# Side-chain changes in an antibody Fv against a ubiquitin-like domain-containing protein

An isoleucine in a surface loop of the target lies against a tryptophan, a histidine and an aspartate of the starting antibody Fv, close to a target helix rich in lysine and histidine. The target is a ubiquitin-like domain-containing protein from Percomorphaceae, possibly represented here by a single domain. All structures and effects on binding are computed, not measured.

Target sequence: MAVQLKVNGPRGEEKIIDLCDDEEQMKRITVLHLKKKIEHELRIIHDIRMVFRTQTLEESSLLSSYGIKHMSTIQTLLMLPGGHR

Starting Fv: VH: QVQLVQSGAEVKKPGASVKVSCKAFGYTFTFYNAHWVRQAPGQGLEWVGWIDPLDGFANYAQKFQGRVTMTRDTSISTAYMELSRLRSDDTAVYYCARHDSRLWALDIWGQGTMVTVSS VL: DIQMTQSPSSVSASVGDRVTIACRASESLSDGENWYQQRPGKAPQLLIYAASKLHSGVPSRFSGSGSGTDFTLTINSLQPEDFATYYCQQSHLDQFTFGGGTKLEIK

Predicted structure:
Amino acid sequence: MAVQLKVNGPRGEEKIIDLCDDEEQMKRITVLHLKKKIEHELRIIHDIRMVFRTQTLEESSLLSSYGIKHMSTIQTLLMLPGGHR
Amino acid sequence: QVQLVQSGAEVKKPGASVKVSCKAFGYTFTFYNAHWVRQAPGQGLEWVGWIDPLDGFANYAQKFQGRVTMTRDTSISTAYMELSRLRSDDTAVYYCARHDSRLWALDIWGQGTMVTVSS
Amino acid sequence: DIQMTQSPSSVSASVGDRVTIACRASESLSDGENWYQQRPGKAPQLLIYAASKLHSGVPSRFSGSGSGTDFTLTINSLQPEDFATYYCQQSHLDQFTFGGGTKLEIK
């Protein structure tokens, strides 16, 4: 069963993205992988930070560690250049 | 080491097309947009456009719309820029550059490809 | 499109001098303003990003400042290897634009 996420883009975009084919695949997906997928899907050329509920997502963490599931909503914000490195 | 290596110099006649290549080394090619920037002899830098290598979506400067095509081959980590209906004022060095979204900047540049258009 | 107006177009200075180069954008830029150095016969290199942040390996005599529409590049204690052309560039919008360049000549 495909896993999809709701994404609110940093410029007010609203999009449902196809993340992976099942929940087993989703358990191996990092925050960084999701970030690159969202940047691609929304044609965002600037860095973003992602928030689920009240938590800012750390790039090296797995999505599942935040309780992100099918049709979870991800908020995004543009990051000014020279942020985390 | 992270680098971009471009194809060699080209000499073309007016009306022809040219295709320049840019091979990426040392990074995940599909994670960074590739830009093309040109410089006519003795002149400044002129942005041509960028390509998202994941799906090939490209964004061109208005001046080049209709004459430029940017493509890529992800199996060899290579970006391409093709310019058609060449004119003598298209004579320039053409650079590719990597866009780092965290910096909002072009942080790695190719060595440049000289394209000469003469009758 | 955002126009980037760079001044002066050329400057002559002596080793040890302080040199300031200006760049003005036609629209407000957040931190999406960069500086590139191009030595003769070479590709451009990123010097400063985010208006004021030095790229890796750039000497501390280089500094950038500014916000909104007005930006400057300053070279403190000019060295002979700083003979180059300098370009500002906006990356705030997805249609990137460069300033016209400033050629720095060493007396």

Binder residues carry the prefix H: for the heavy chain or L: for the light chain, while target residues have none. Numbering is sequential along each chain and follows no antibody scheme. Each candidate is made from, and compared with, the template: the best design so far.

## H:S101->Y

H:S101, in CDR-H3, rests against H46 and shares a backbone hydrogen bond with D47. With tyrosine here, computed binding goes down sharply, and the template stays. The complex cannot be modelled reliably, but a rigid ring may be hard to fit where the two backbones approach so closely.

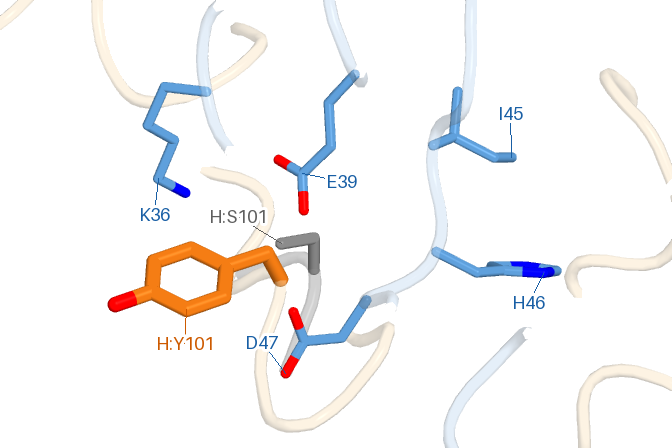
H:S101->Y is overlaid on the template's pose near I45, H46 and D47, with the old side chain gray, the new one orange and target residues blue. These views use one predicted model apiece and draw its polar contacts as dashes; the discussion ignores those that don't recur across predictions.

## H:F57->Y, H:A58->P and L:H92->N

In CDR-H2, H:F57 lies against R43 and H:A58 has no lasting target contact, while L:H92 in CDR-L3 grazes H46. The candidate ranks about level with the template and is not kept. The new residues behave much like the old, which probably explains the tie, although L:D94 loses contact with I45.

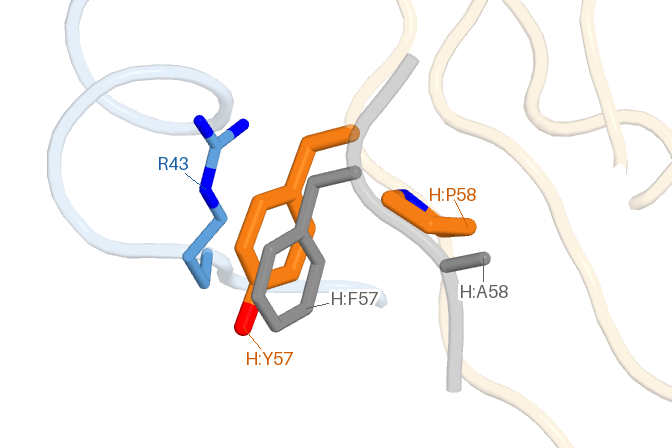
H:F57->Y and H:A58->P are shown with R43.

## H:H99->F

H:H99, in CDR-H3, touches I45 and hydrogen-bonds to its backbone. Predicted affinity falls steeply with phenylalanine, and the change is discarded. No dependable pose emerges. Phenylalanine is larger than histidine and lacks its polar nitrogens, so either size or polarity could be responsible.

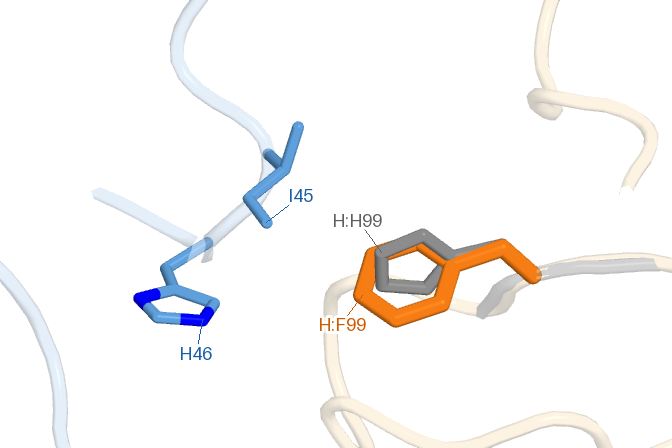
H:H99->F is overlaid on the template's pose beside I45 and H46.

## H:F57->Y, H:H99->F and L:D94->T

These changes replace H:F57, which contacts R43, along with H:H99 and L:D94, which both meet I45. The combination is predicted to impair binding severely and is dropped. Its contacts are uncertain. H:H99->F could account for the loss by itself, so little can be inferred about the other two changes.

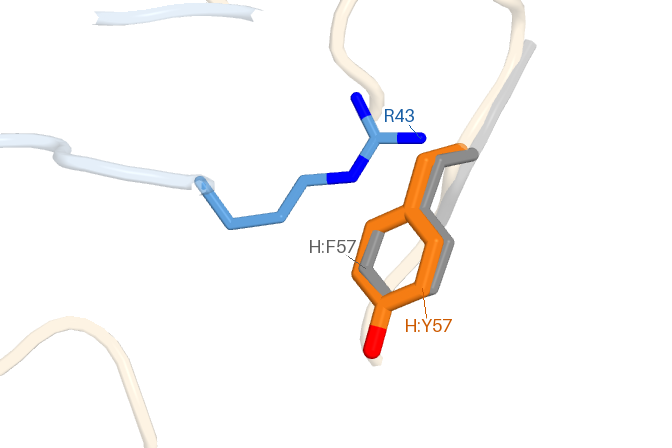
H:F57->Y is overlaid on the template's pose next to R43.

## H:R102->H, L:A50->M and L:H92->T

H:R102 forms a salt bridge with E59, touches D47 and R85, and shares a backbone hydrogen bond with G82, though it lies near the like charge of K35. L:A50 sits against P81, and L:H92 brushes H46. This candidate ranks worse, leaving the template in place. Its placement is unreliable, but loss of the salt bridge and crowding at P81 are both plausible causes.

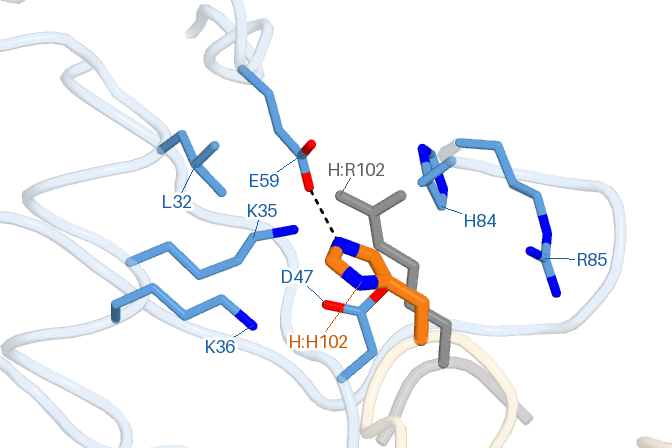
H:R102->H is shown with target residues including K35, D47, E59 and R85.

## H:D100->W

H:D100, in CDR-H3, makes no persistent contact with the target. Computed binding goes down with tryptophan, and the change is not retained. There is no trustworthy pose, and the contacts offer no explanation. The bulky ring may disturb the shape of the loop.

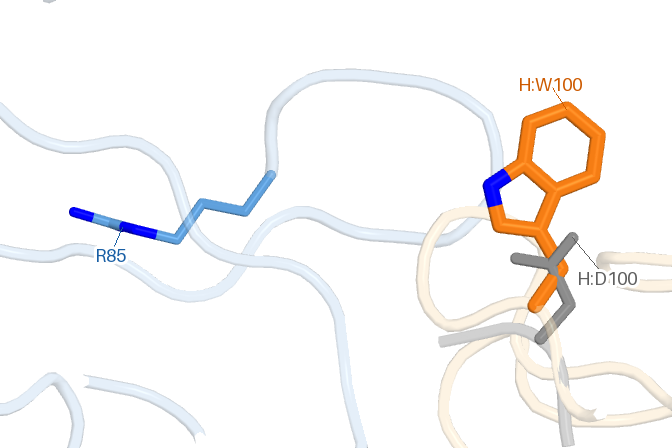
H:D100->W is shown with R85.

## H:D52->S, H:S101->Y and H:L103->D

H:D52 hydrogen-bonds to H40 and forms a salt bridge with R43, H:S101 lies along H46 and D47, and H:L103 just reaches P81. Predicted affinity falls, so the template stands. The new contacts cannot be assigned. The candidate repeats the unfavorable tyrosine, removes a salt-bridging side chain and adds negative charge to a loop near D47, any of which may contribute.

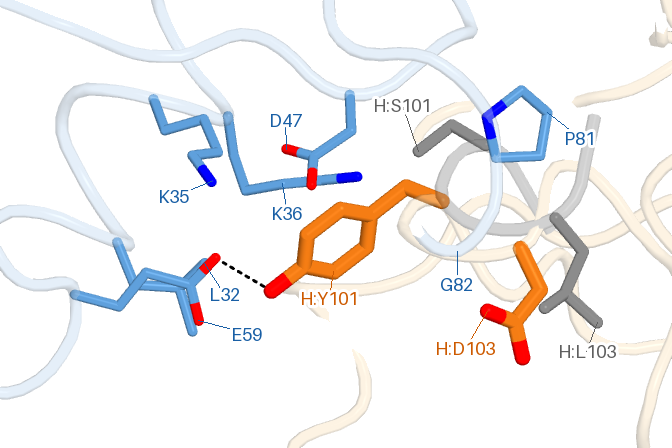
H:S101->Y and H:L103->D are shown with target residues including K35, K36, D47 and P81.

## H:F31->Q, H:L54->V and H:F57->D

H:F31 in CDR-H1 leans on K36, while H:L54 and H:F57 in CDR-H2 meet H40 and R43, respectively. The candidate ranks far worse and is set aside. No reliable complex results. All three changes reduce nonpolar surface, which probably weakens packing along the helix and the loop after it.

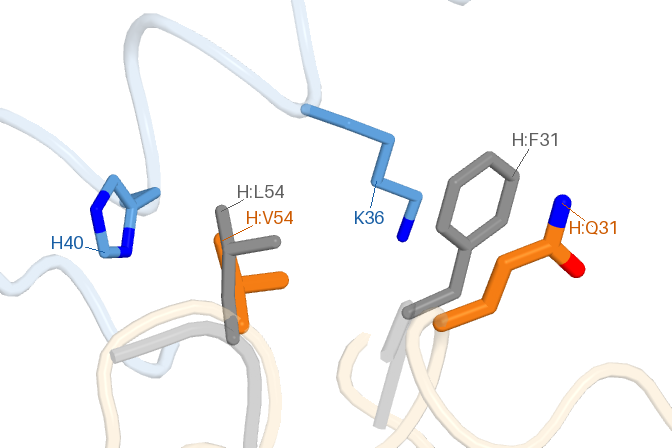
H:F31->Q and H:L54->V are overlaid on the template's pose near K36 and H40.

## H:F31->Y, H:N33->Y and H:F57->D

In the template, H:F31 contacts K36, H:N33 skims I45 and H:F57 contacts R43. Together the changes are predicted to impair binding, and none is carried forward. The pose is again uncertain. H:F57->D is shared with the previous candidate and is a reasonable suspect, but a tyrosine crowding I45 could also matter.

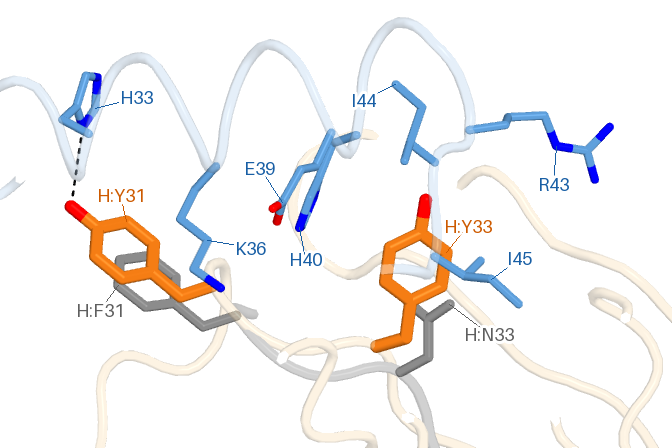
H:F31->Y and H:N33->Y are shown with target residues including K36, H40 and I45.

## H:F31->W, H:D100->Q and L:F96->M

H:F31 rests on K36, H:D100 has no regular partner on the target, and L:F96 in CDR-L3 lightly touches I45. Computed binding is essentially unchanged, so the starting design remains the template. H:W31 reaches L32 as well as K36, while H:Q100 and L:M96 make no lasting contact, and H:H99 loses its hydrogen bond to I45. Gains and losses may cancel. The tie also suggests that this hydrogen bond alone does not explain the cost of H:H99->F.

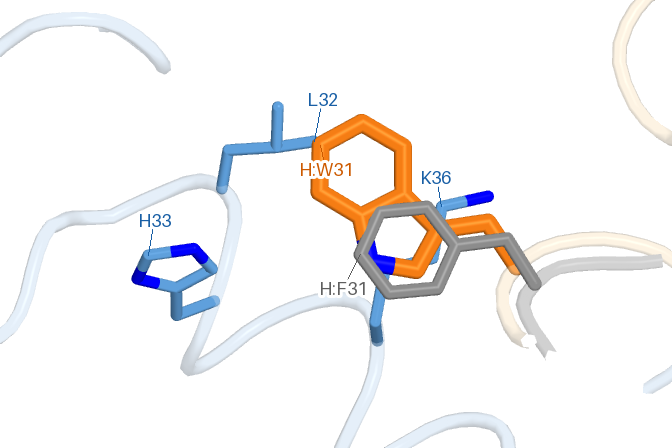
H:F31->W is shown with L32, H33 and K36.

## H:D55->F, H:S101->K and L:H92->N

H:D55 touches H40 and forms a salt bridge with R43, H:S101 adjoins H46 and D47, and L:H92 grazes H46. Predicted affinity rises sharply, and this candidate becomes the template.

The Fv shifts on the target. H:F55 now lies across L32, H33 and K36 on the helix. H:K101 contacts H46 and D47 and forms a salt bridge with E39, despite the like charge of K36 nearby. L:N92 only brushes I45 and H46. Elsewhere, H:D52 trades H40 and R43 for a salt bridge with K36, H:L54 gains L32, and H:F31 leaves K36.

Aromatic packing on the helix and the new charge pairs probably drive the gain, although no change is isolated. Lysine, being flexible and positive, may fit near E39 where tyrosine does not.

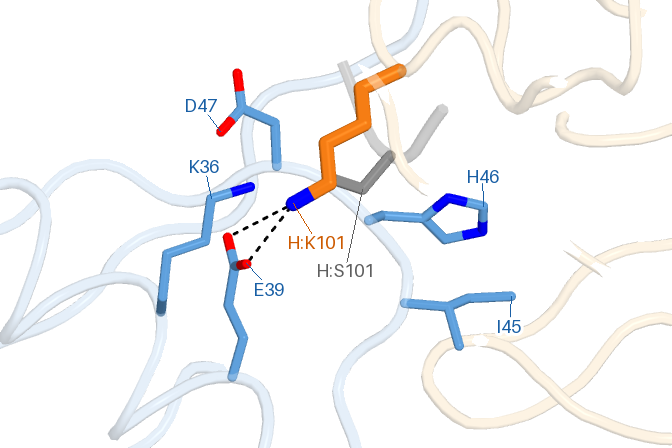
H:S101->K is shown with K36, E39, I45, H46 and D47.

## H:F57->T, H:R102->Y and L:F96->V

In the shifted pose, H:F57 spans H33, K36, K37 and H40. H:R102 hydrogen-bonds to the backbones of G82 and H84 and lies against the similarly charged R85, while L:F96 contacts I45 and H46. Computed binding goes down by a wide margin, and the template is retained. The candidate has no dependable pose. Threonine probably cannot cover the helix as the ring does, though the other changes may share the cost.

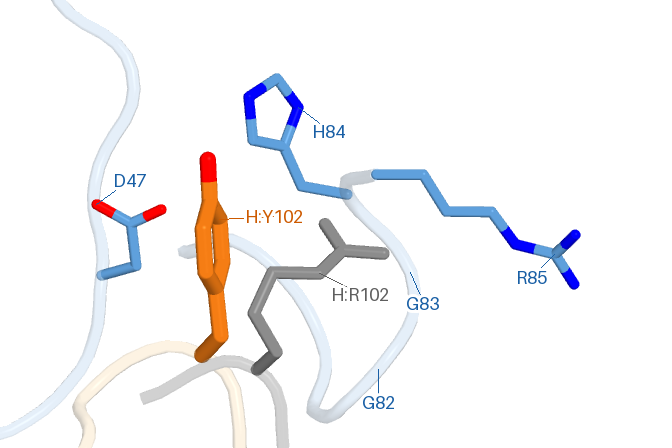
H:R102->Y is shown with D47, G82, G83, H84 and R85.

## L:F96->L

L:F96 sits against both I45 and H46. Leucine here is predicted to improve binding, and the change joins the template. L:L96 keeps the contact with I45 but gives up H46. The backbone of L:S91 gains a hydrogen bond to H46, and L:N92 gains one to R11. A smaller side chain that is still nonpolar seems to let CDR-L3 settle against the target.

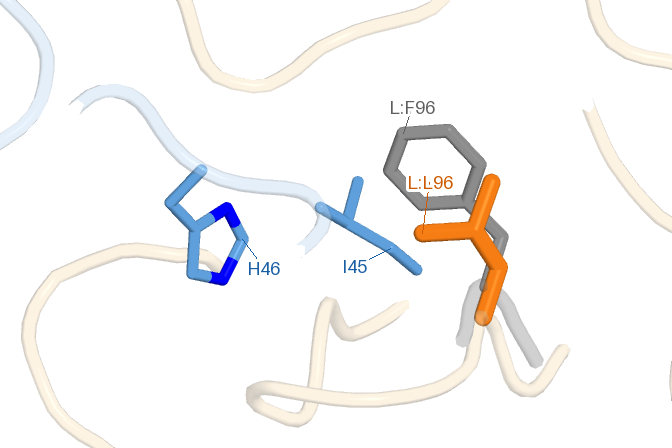
L:F96->L is shown with I45 and H46.

## H:F57->Y, H:H99->F and L:D94->T on the updated template

This combination now meets different surroundings: H:F57 covers H33, K36, K37 and H40, H:H99 touches I45, and L:D94 touches R43. The candidate ranks far worse and is rejected. Its contacts cannot be established. H:H99->F is again the likeliest cause, and since H:H99 has no hydrogen bond to the target in this template, poor fit is a plausible reason. An added hydroxyl against the helix may also interfere.

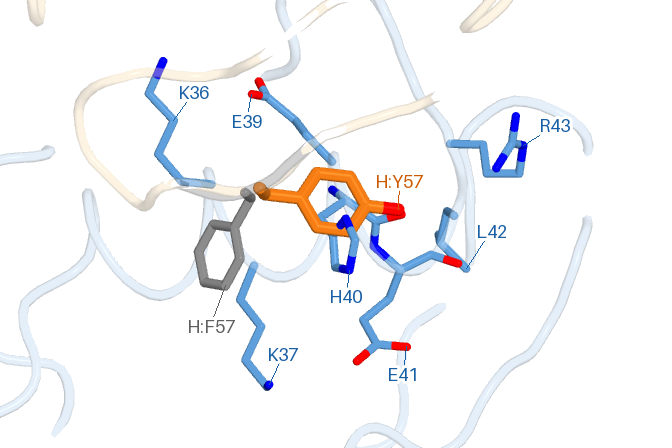
H:F57->Y is overlaid on the template's pose near K36, K37, H40 and R43.

## H:L103->K, H:W104->Y and L:Y49->K

H:L103 has only a glancing contact with P81, as framework residue L:Y49 does with G82. H:W104 lies against H46, L80 and P81 and hydrogen-bonds to the backbone of M79. Predicted affinity rises, and all three changes enter the template.

H:K103 forms salt bridges with E39 and D47, although K35 and K36 are close. H:Y104 retains only P81, and L:K49 has no persistent contact. L:S30 gains L80, H:K101 is no longer close to K36, and H:H35 and H:H99 lose I45. The new salt bridges plausibly outweigh the lost packing, but the changes are not tested separately.

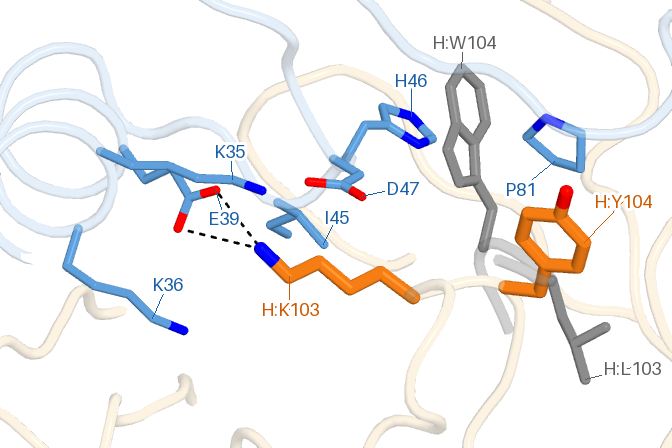
H:W104->Y and H:L103->K are shown with target residues including E39, H46, D47 and P81.

## The resulting design

The best design carries H:D55->F, H:S101->K, H:L103->K, H:W104->Y, L:Y49->K, L:H92->N and L:F96->L. It ranks far better than the starting Fv, and its interface is predicted with confidence.

Its sequence: VH: QVQLVQSGAEVKKPGASVKVSCKAFGYTFTFYNAHWVRQAPGQGLEWVGWIDPLFGFANYAQKFQGRVTMTRDTSISTAYMELSRLRSDDTAVYYCARHDKRKYALDIWGQGTMVTVSS VL: DIQMTQSPSSVSASVGDRVTIACRASESLSDGENWYQQRPGKAPQLLIKAASKLHSGVPSRFSGSGSGTDFTLTINSLQPEDFATYYCQQSNLDQLTFGGGTKLEIK

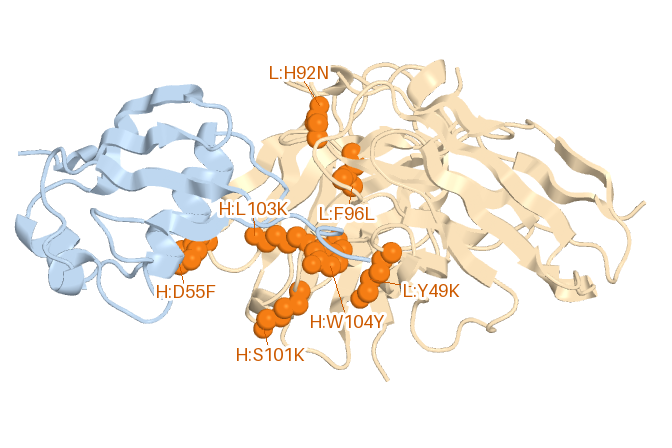
The whole complex is shown with the target pale blue, the binder pale orange and side chains that differ from the start as orange spheres.

## What the predictions favor

Along the target helix, the predictions favor nonpolar cover from CDR-H2. H:L54, H:F55 and H:F57 spread over L32, H33, K36, K37 and H40, while acidic H:D52 pairs with K36. H:N59 and the backbones of H:A58 and H:Y60 add hydrogen bonds at H40 and R43.

Around I45, they favor a hydrophobic pocket of H:W47, H:W50 and L:L96, where leucine outranks phenylalanine. The backbone from L:S91 to L:L93 hydrogen-bonds to I45 and H46, and H:Y104 and the small L:A50 cover P81.

Opposite E39 and D47, they favor a flexible positive side chain in CDR-H3. H:K103 fills this role in the best design, where H:K101 no longer figures among the steady contacts. Both lysines arrive alongside other changes, so their individual value is inferred.

The clearest changes to avoid are H:H99->F, H:D100->W and H:S101->Y, each of which puts a bulkier aromatic side chain into CDR-H3 and lowers predicted affinity on its own. On the weaker evidence of combined changes, the predictions also disfavor small or acidic replacements for H:F57, ring side chains in place of H:R102, and negative charge at heavy-chain position 103.